# Side-chain swaps in a minibinder against a flavodoxin-like protein

The target is a flavodoxin-like domain-containing protein from Alphaproteobacteria.

Target sequence: MTSHLEQKNQHHSRTTMDAERPLRVLIIYYSRTGTTKKLAKVLAEMLNADLAEIRCDRYRPGIFRYLRAGYDSVRIKLPPIRFPPMAPHDYDLVLIGGPVWTSYPALPLRSFLAHPPGLPPRIGLFLTYGGHSDPVVAFEAMAASLSQPVAERLAVKAQHVADGSYVTAARAFAEVLSKVYRDGFKV

Starting binder sequence: VNPPNPQGVTPAEALRLLRRILRLWLAARRIKREGGDPALREAIKAEIRRIFARFFDIDNVPDA

A model of the two together, with the target as the first chain:
Amino acid sequence: MTSHLEQKNQHHSRTTMDAERPLRVLIIYYSRTGTTKKLAKVLAEMLNADLAEIRCDRYRPGIFRYLRAGYDSVRIKLPPIRFPPMAPHDYDLVLIGGPVWTSYPALPLRSFLAHPPGLPPRIGLFLTYGGHSDPVVAFEAMAASLSQPVAERLAVKAQHVADGSYVTAARAFAEVLSKVYRDGFKV
Amino acid sequence: VNPPNPQGVTPAEALRLLRRILRLWLAARRIKREGGDPALREAIKAEIRRIFARFFDIDNVPDA
């Protein structure tokens, strides 16, 4: 058991150097067809983040699975999910995101949020959505599943991911999250 | 507690719309299989996308 606080000798120097280290960021996301995955990857590049994908075999591509996703979304029937081993509490910042289905977060993302692993105090949220949804309700549902306050939110139309116009908003989101950390925000 | 659907679509209405989408998708698939008019097939696919984008806002509709 070593933390950077256990000894004053070399660990003291190491603790001092760790105080100026880059932000450790984890991005947890669900993506059915790749739109949210593209956004998550760009955010990971901007924040030098680790990625953890929530997977849901129930809603893999295909017409019947697409119709099942629609039906389950109206019924709010939460699917089984898989995700890699992760320790989100070990990060300074965790981002959580997915697509919007029927004005709510996609069901696999809701399954994750129903029993989230331990999360750090600083959370950011991101959603991809179509032209007819208002993502505000979806963000409220995600925030209601969290005990931490949400530091920042990003909503991007799927159309803007496809044409690349989302990058300006994604950069601003990443910069705000990084700046708040540097300004000495404490839990 | 599950919040209400903001579009006001009941489960019964949503099921009817999903059935409509399936029927359209099968029609588009039949046109492709039988060598029918590709413009008609694309019009059907566009209608499917329009219904879904208007009511469900789920990821891209699978190609028929």
């Amino acid at each position: 058991m070593t933390s950077h606080l256990e000894q004053k000798n070399q660990h003291h120097s190491r603790t001092t150097m760790d105080a100026e280290r880059p932000l450790r960021v984890l991005i947890i996301y669900y993506s059915r067809t790749g739109t949210t995955k593209k956004l998550a990857k760009v955010l990971a590049e901007m924040l030098n983040a680790d990625l953890a994908e929530i997977r849901c075999d129930r809603y893999r591509p295909g017409i019947f699975r697409y119709l099942r996703a629609g039906y389950d979304s109206v019924r709010i029937k939460l699917p089984p999910i898989r995700f890699p081993p992760m320790a989100p509490h070990d990060y300074d910042l965790v981002l959580i995101g997915g697509p919007v289905w029927t004005s709510y977060p996609a069901l696999p993302l809701r399954s994750f949020l129903a029993h989230p692993p331990g999360l750090p105090p600083r959370i950011g949220l991101f959603l991809t959505y179509g032209g007819h949804s208002d993502p505000v309700v979806a963000f409220e549902a995600m925030a209601a599943s969290l005990s931490q306050p949400v530091a920042e939110r990003l909503a991007v139309k799927a159309q803007h991911v496809a044409d690349g116009s989302y990058v300006t908003a994604a950069r601003a989101f990443a910069e705000v999250l990084s700046k708040v950390y540097r300004d000495g925000f404490k839990v | 507690v599950n919040p209400p659907n903001p579009q006001g679509v009941t489960p019964a209405e949503a099921l009817r719309l999903l059935r409509r989408i399936l029927r359209l998708w099968l029609a588009a698939r039949r046109i492709k299989r039988e060598g029918g008019d590709p413009a008609l097939r694309e019009a059907i696919k566009a209608e499917i996308r329009r219904i879904f984008a208007r009511f469900f806002d789920i990821d891209n509709v699978p190609d028929a």

All structures and binding effects described here are computed predictions, not measurements.

## Variant 1

Swapping binder I to F at position 58 and P to L at position 62 lowers predicted affinity. In the baseline, initially the starting design, these loop residues flank target Y66, with I58 also meeting target W101 and P62 target G62 and I63. The variant cannot be placed reliably, leaving its contacts unknown.

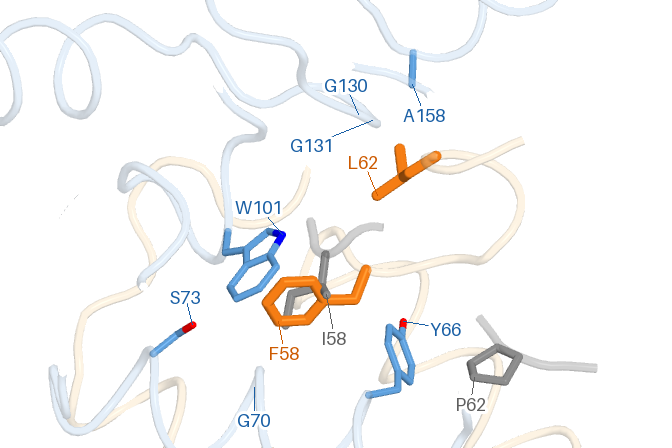
Swaps at 58 and 62 near target Y66 and W101, with old side chains gray, new ones orange and target residues blue. The close-ups each come from a single predicted structure, whose polar contacts are dashed; the description keeps to bonds found in a majority of the models.

## Variant 2

With N to I at position 2 and V to W at position 61, predicted binding is essentially unchanged. Loop residue N2 grazes target I76 and R110, whereas I2 finds no lasting partner. W61 loosens the hold of V61 on target Y66, perhaps offset by new contacts from binder residues 53, 56 and 57. The baseline stays.

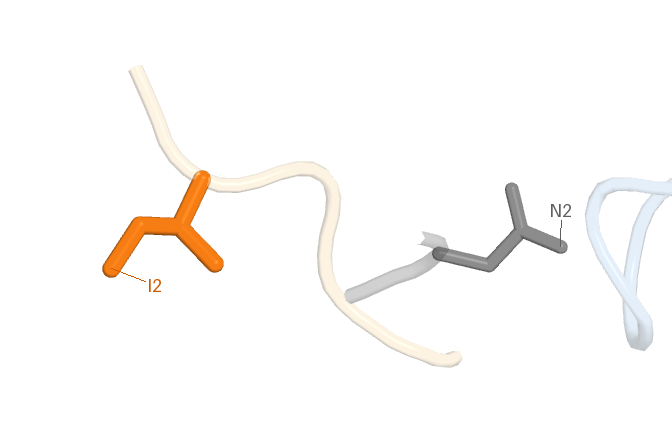
N to I at position 2, with the old binder overlaid on the new pose.

## Variant 3

P to F at position 62 ranks lower. The proline rests against target G62, I63 and Y66, but the variant's placement is uncertain. An aromatic ring may be a poor substitute for a compact residue that restrains the loop.

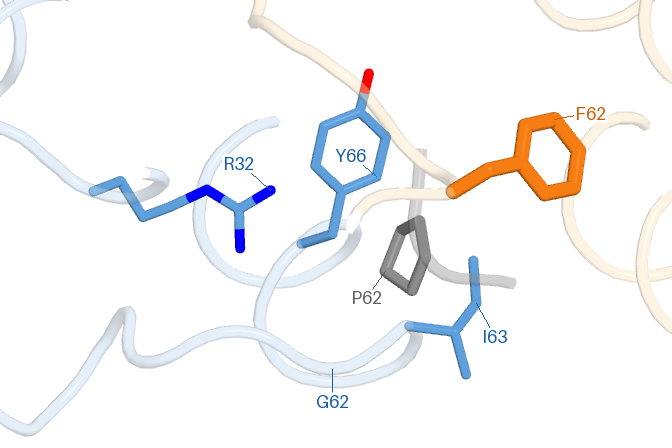
P to F at position 62 beside target G62, I63 and Y66.

## Variant 4

F to L at position 52 and P to S at position 62 give a predicted loss. Both original residues, one in helix 2 and one in the following loop, lie against target Y66. No dependable binding geometry emerges, and the swaps' effects cannot be separated.

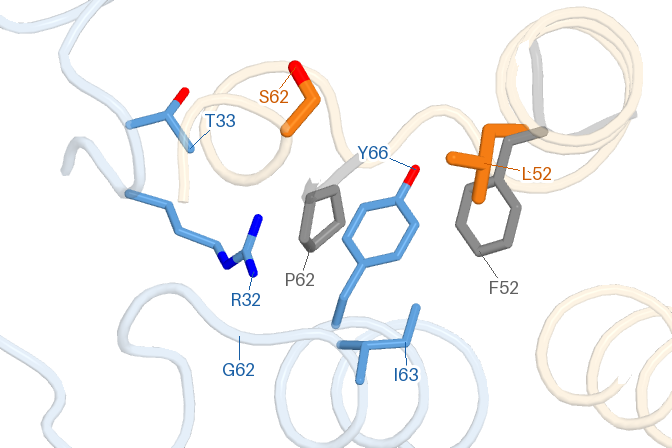
Swaps at 52 and 62 near target I63 and Y66, overlaid on the earlier pose.

## Variant 5

Three swaps, N to V at position 2, F to Q at position 52 and D to H at position 59, raise predicted affinity greatly. V2 gains a hydrophobic contact with target I76, while Q52 only brushes target Y66. D59 touches target T33 and P99 and hydrogen-bonds through its backbone to Y66; H59 instead meets target T35, P99, Y129, G130 and A158. Binder F56 also gains target G70 and V74. No single swap can be credited, and all enter the new baseline.

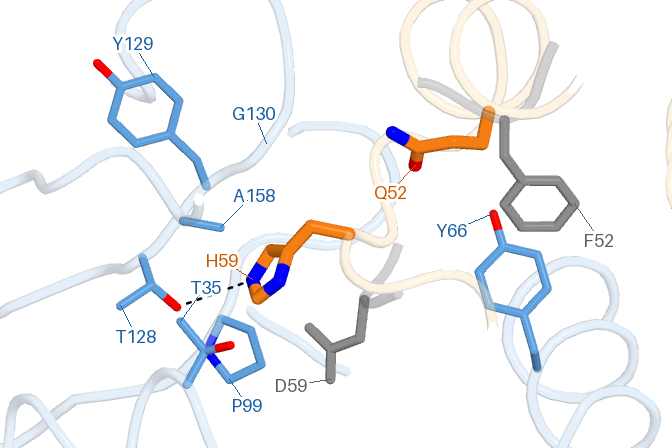
Swaps at 52 and 59 with target T35, Y66, P99 and Y129.

## Variant 6

Predicted binding is reduced by P to G at position 62. Glycine keeps none of the proline's steady contacts with target G62, I63 and Y66, and binder F56 and H59 also lose contacts. Less nonpolar surface and a floppier loop are plausible causes.

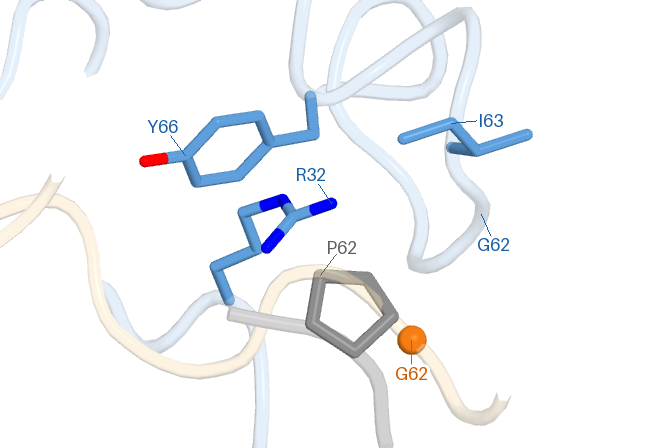
P to G at position 62 beside target G62, I63 and Y66.

## Variant 7

Combining P to I at position 6, W to V at position 25 and A to E at position 53 ranks much lower. In the baseline, loop residue P6 meets target S103 and Y104, W25 in helix 1 covers target I63, and A53 skims target H132. The new arrangement is too uncertain to reveal which swap matters.

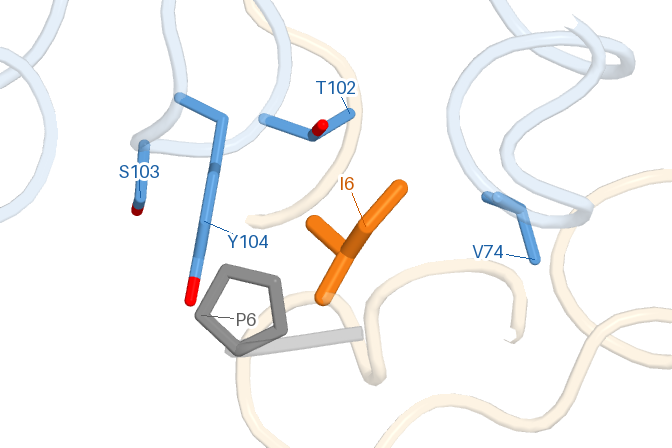
P to I at position 6 near target S103 and Y104, overlaid on the earlier pose.

## Variant 8

L to K at position 22 is predicted to destabilize the complex substantially. This helix 1 leucine lies against target F64 and L67; lysine retains only L67, and binder V2 and F56 lose contacts too. A charge probably suits this oily patch poorly.

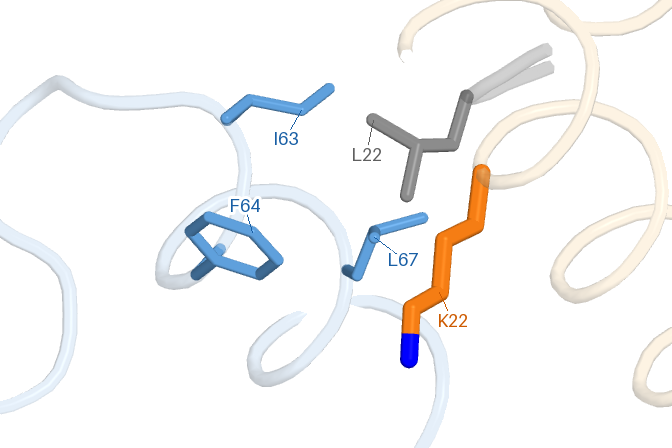
L to K at position 22 facing target F64 and L67.

## Variant 9

W to Y at position 25, H to E at position 59 and P to L at position 62 bring a large predicted loss. Y25 still meets target I63, but E59 trades the histidine's broad contacts for a hydrogen bond to target T33, and L62 disengages. Binder Q7 and F56 lose hydrogen bonds to target S103 and T102, suggesting a wider disturbance.

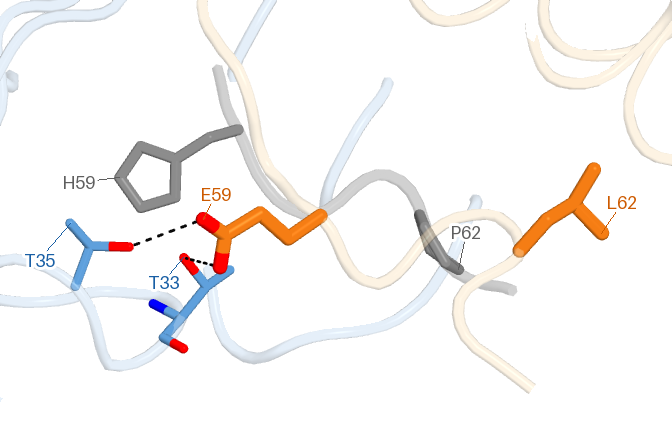
Swaps at 59 and 62 with target T33 and T35, the old binder overlaid on the new pose.

## Variant 10

Predicted affinity is much lower with F to L at position 55. Either side chain on helix 2 scarcely reaches target T102, so direct contact does not explain this. Binder Q7, A14 and F56 lose interactions, hinting that F55 supports the binder's own shape.

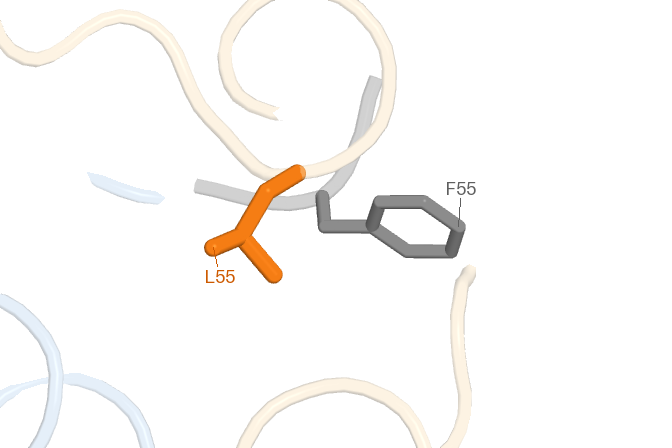
F to L at position 55, with no target residue close enough to show.

## Variant 11

A to L at position 14 with L to I at position 15 ranks far lower. On helix 1, L14 adds target Y71 to the alanine's contact with target V74, while I15 largely withdraws from Y71. Binder V2, Q7 and F56 lose contacts, so the reshaped helix face may seat differently.

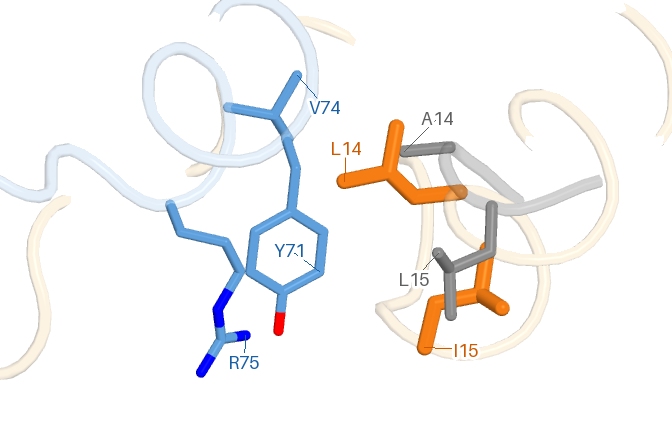
Swaps at 14 and 15 beside target Y71, V74 and R75.

## Variant 12

P to N at position 3, Q to N at position 7 and L to D at position 18 reduce predicted binding. N3 replaces packing against target I76 and Y104 with a backbone hydrogen bond to Y104, while N7 preserves the links to target T102 and S103. D18 loses target Y71 and puts a charge beside target L67, a plausible but unisolated cost.

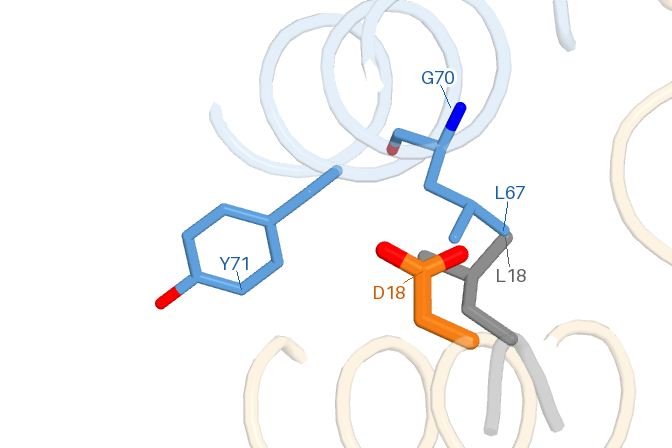
L to D at position 18 facing target L67, G70 and Y71.

## Variant 13

A large predicted loss follows P to T at position 4, I to N at position 21 and N to T at position 60. Baseline P4 is peripheral, I21 in helix 1 meets target L67, and loop residue N60 hydrogen-bonds to target R32, T33 and T35. Both nonpolar and polar contacts are at stake, but the variant has no trustworthy placement.

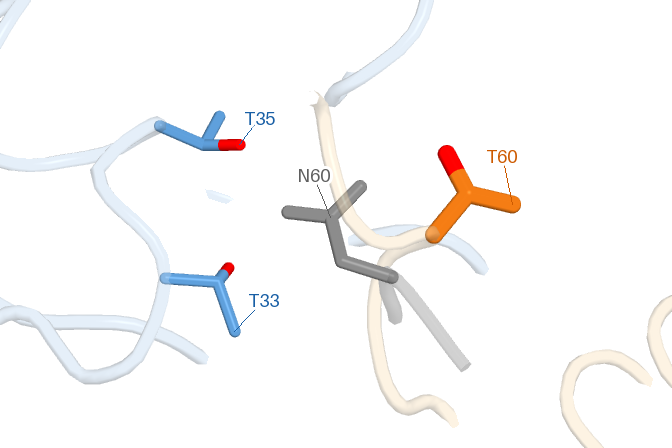
N to T at position 60 near target T33 and T35.

## Variant 14

Predicted binding is improved by Q to H at position 52 and H to D at position 59. Where Q52 hardly reaches target Y66, H52 both packs against it and forms a hydrogen bond. The restored D59 leaves the histidine's site around target Y129, forming a salt bridge with target R32 and a hydrogen bond to target W101. Either pairing could contribute, and this variant becomes the baseline.

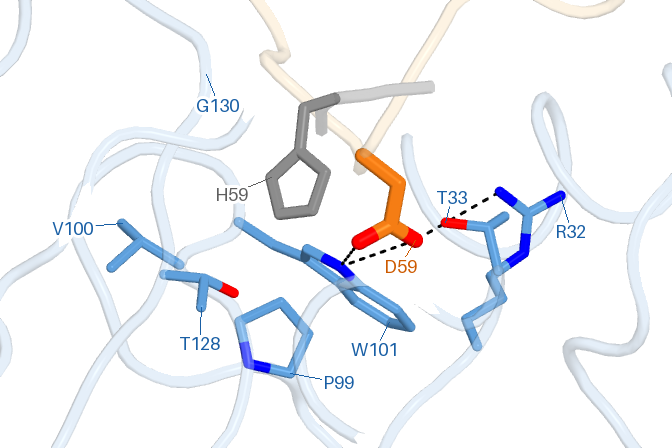
H to D at position 59 among target R32, T33 and W101.

## Variant 15

A to D at position 53 yields a predicted gain and is carried forward. The helix 2 alanine has no persistent partner, and aspartate only grazes target H132, while binder I58 and P62 shed contacts. The contacts do not explain the gain.

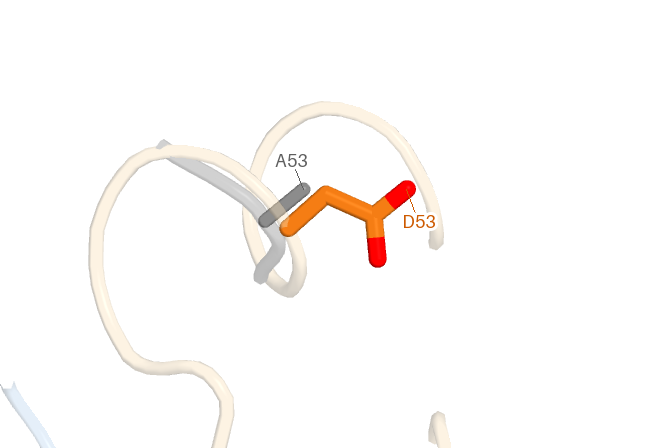
A to D at position 53, with no target residue close enough to show.

## Variant 16

With L to Q at position 18, F to W at position 56 and I to V at position 58, predicted affinity is far lower. V58 keeps the isoleucine's partners. Q18 hydrogen-bonds to the backbone of target L67 but gives up target G70 and Y71. W56 spreads over target Y66, L67, G70 and Y71, yet loses the backbone hydrogen bond to target T102. Binder D57 and N60 also lose hydrogen bonds, so the new contacts apparently do not compensate.

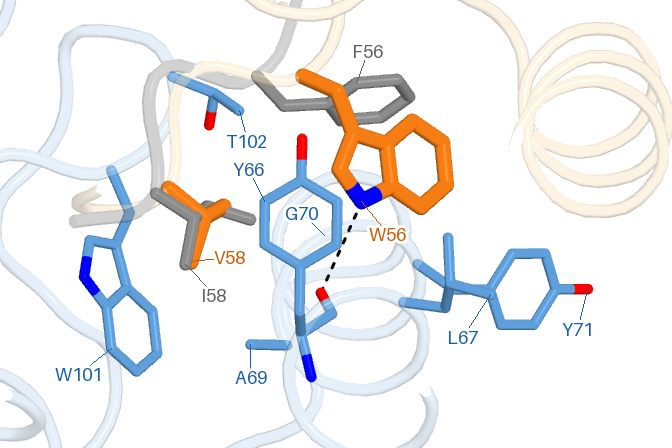
Swaps at 56 and 58 among target Y66, Y71, W101 and T102.

## Variant 17

P to K at position 11, I to K at position 21 and D to N at position 59 rank much lower. The swaps put charges where helix 1 meets target V74, R75 and L67, and neutralize the partner of target R32. Any could be costly, but the modelled complex is too uncertain to tell.

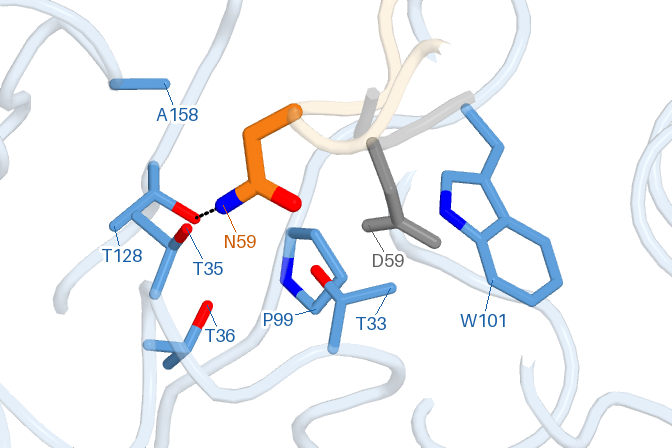
D to N at position 59 near target T33, T35 and W101.

## Variant 18

D to W at position 59 sharply reduces predicted binding. Tryptophan hydrogen-bonds to target T35 and reaches target P99, T128, Y129 and A158, resembling the earlier histidine. However, the bonds to target R32 and W101 vanish, as does that from binder D57 to target G130. The added surface seemingly cannot replace these polar links.

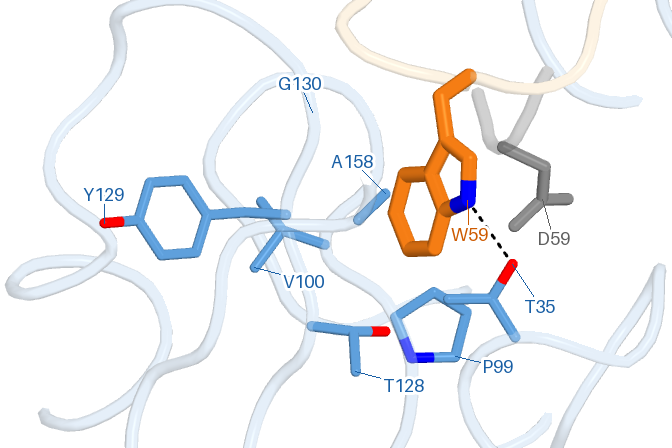
D to W at position 59 among target T35, P99 and Y129.

## The final design and what the target favors

Variant 15 is the best overall, ranking far above the start with a confidently predicted interface. Its net changes are N to V at position 2, F to H at position 52 and A to D at position 53.

Final binder sequence: VVPPNPQGVTPAEALRLLRRILRLWLAARRIKREGGDPALREAIKAEIRRIHDRFFDIDNVPDA

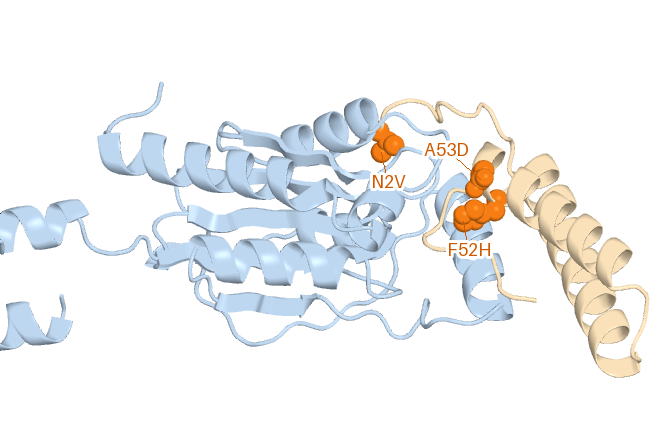
The final complex, with the target pale blue, the binder pale orange and side chains differing from the start as orange spheres.

The predictions favor a nonpolar face on helix 1, with binder P11, A14, L18, I21, L22 and W25 covering target I63, L67, Y71 and V74. Charge is disfavored at 22, and probably at 18 and 21, although those were changed only in combination.

Around target Y66, they favor H52, which can both pack and hydrogen-bond, hydrophobic I58 and compact, rigid P62. Every variant replacing that proline ranks lower. F55 and D53 are preferred despite little direct contact, while F56 pairs its backbone with target T102.

The binder's loop supplies polar anchors: D57 bonds to the backbone of target G130 and G131, D59 to target R32 and W101, and N60 to target T33. The predictions favor keeping these short polar side chains and avoiding bulk, such as tryptophan at 59, that adds surface at the expense of that network.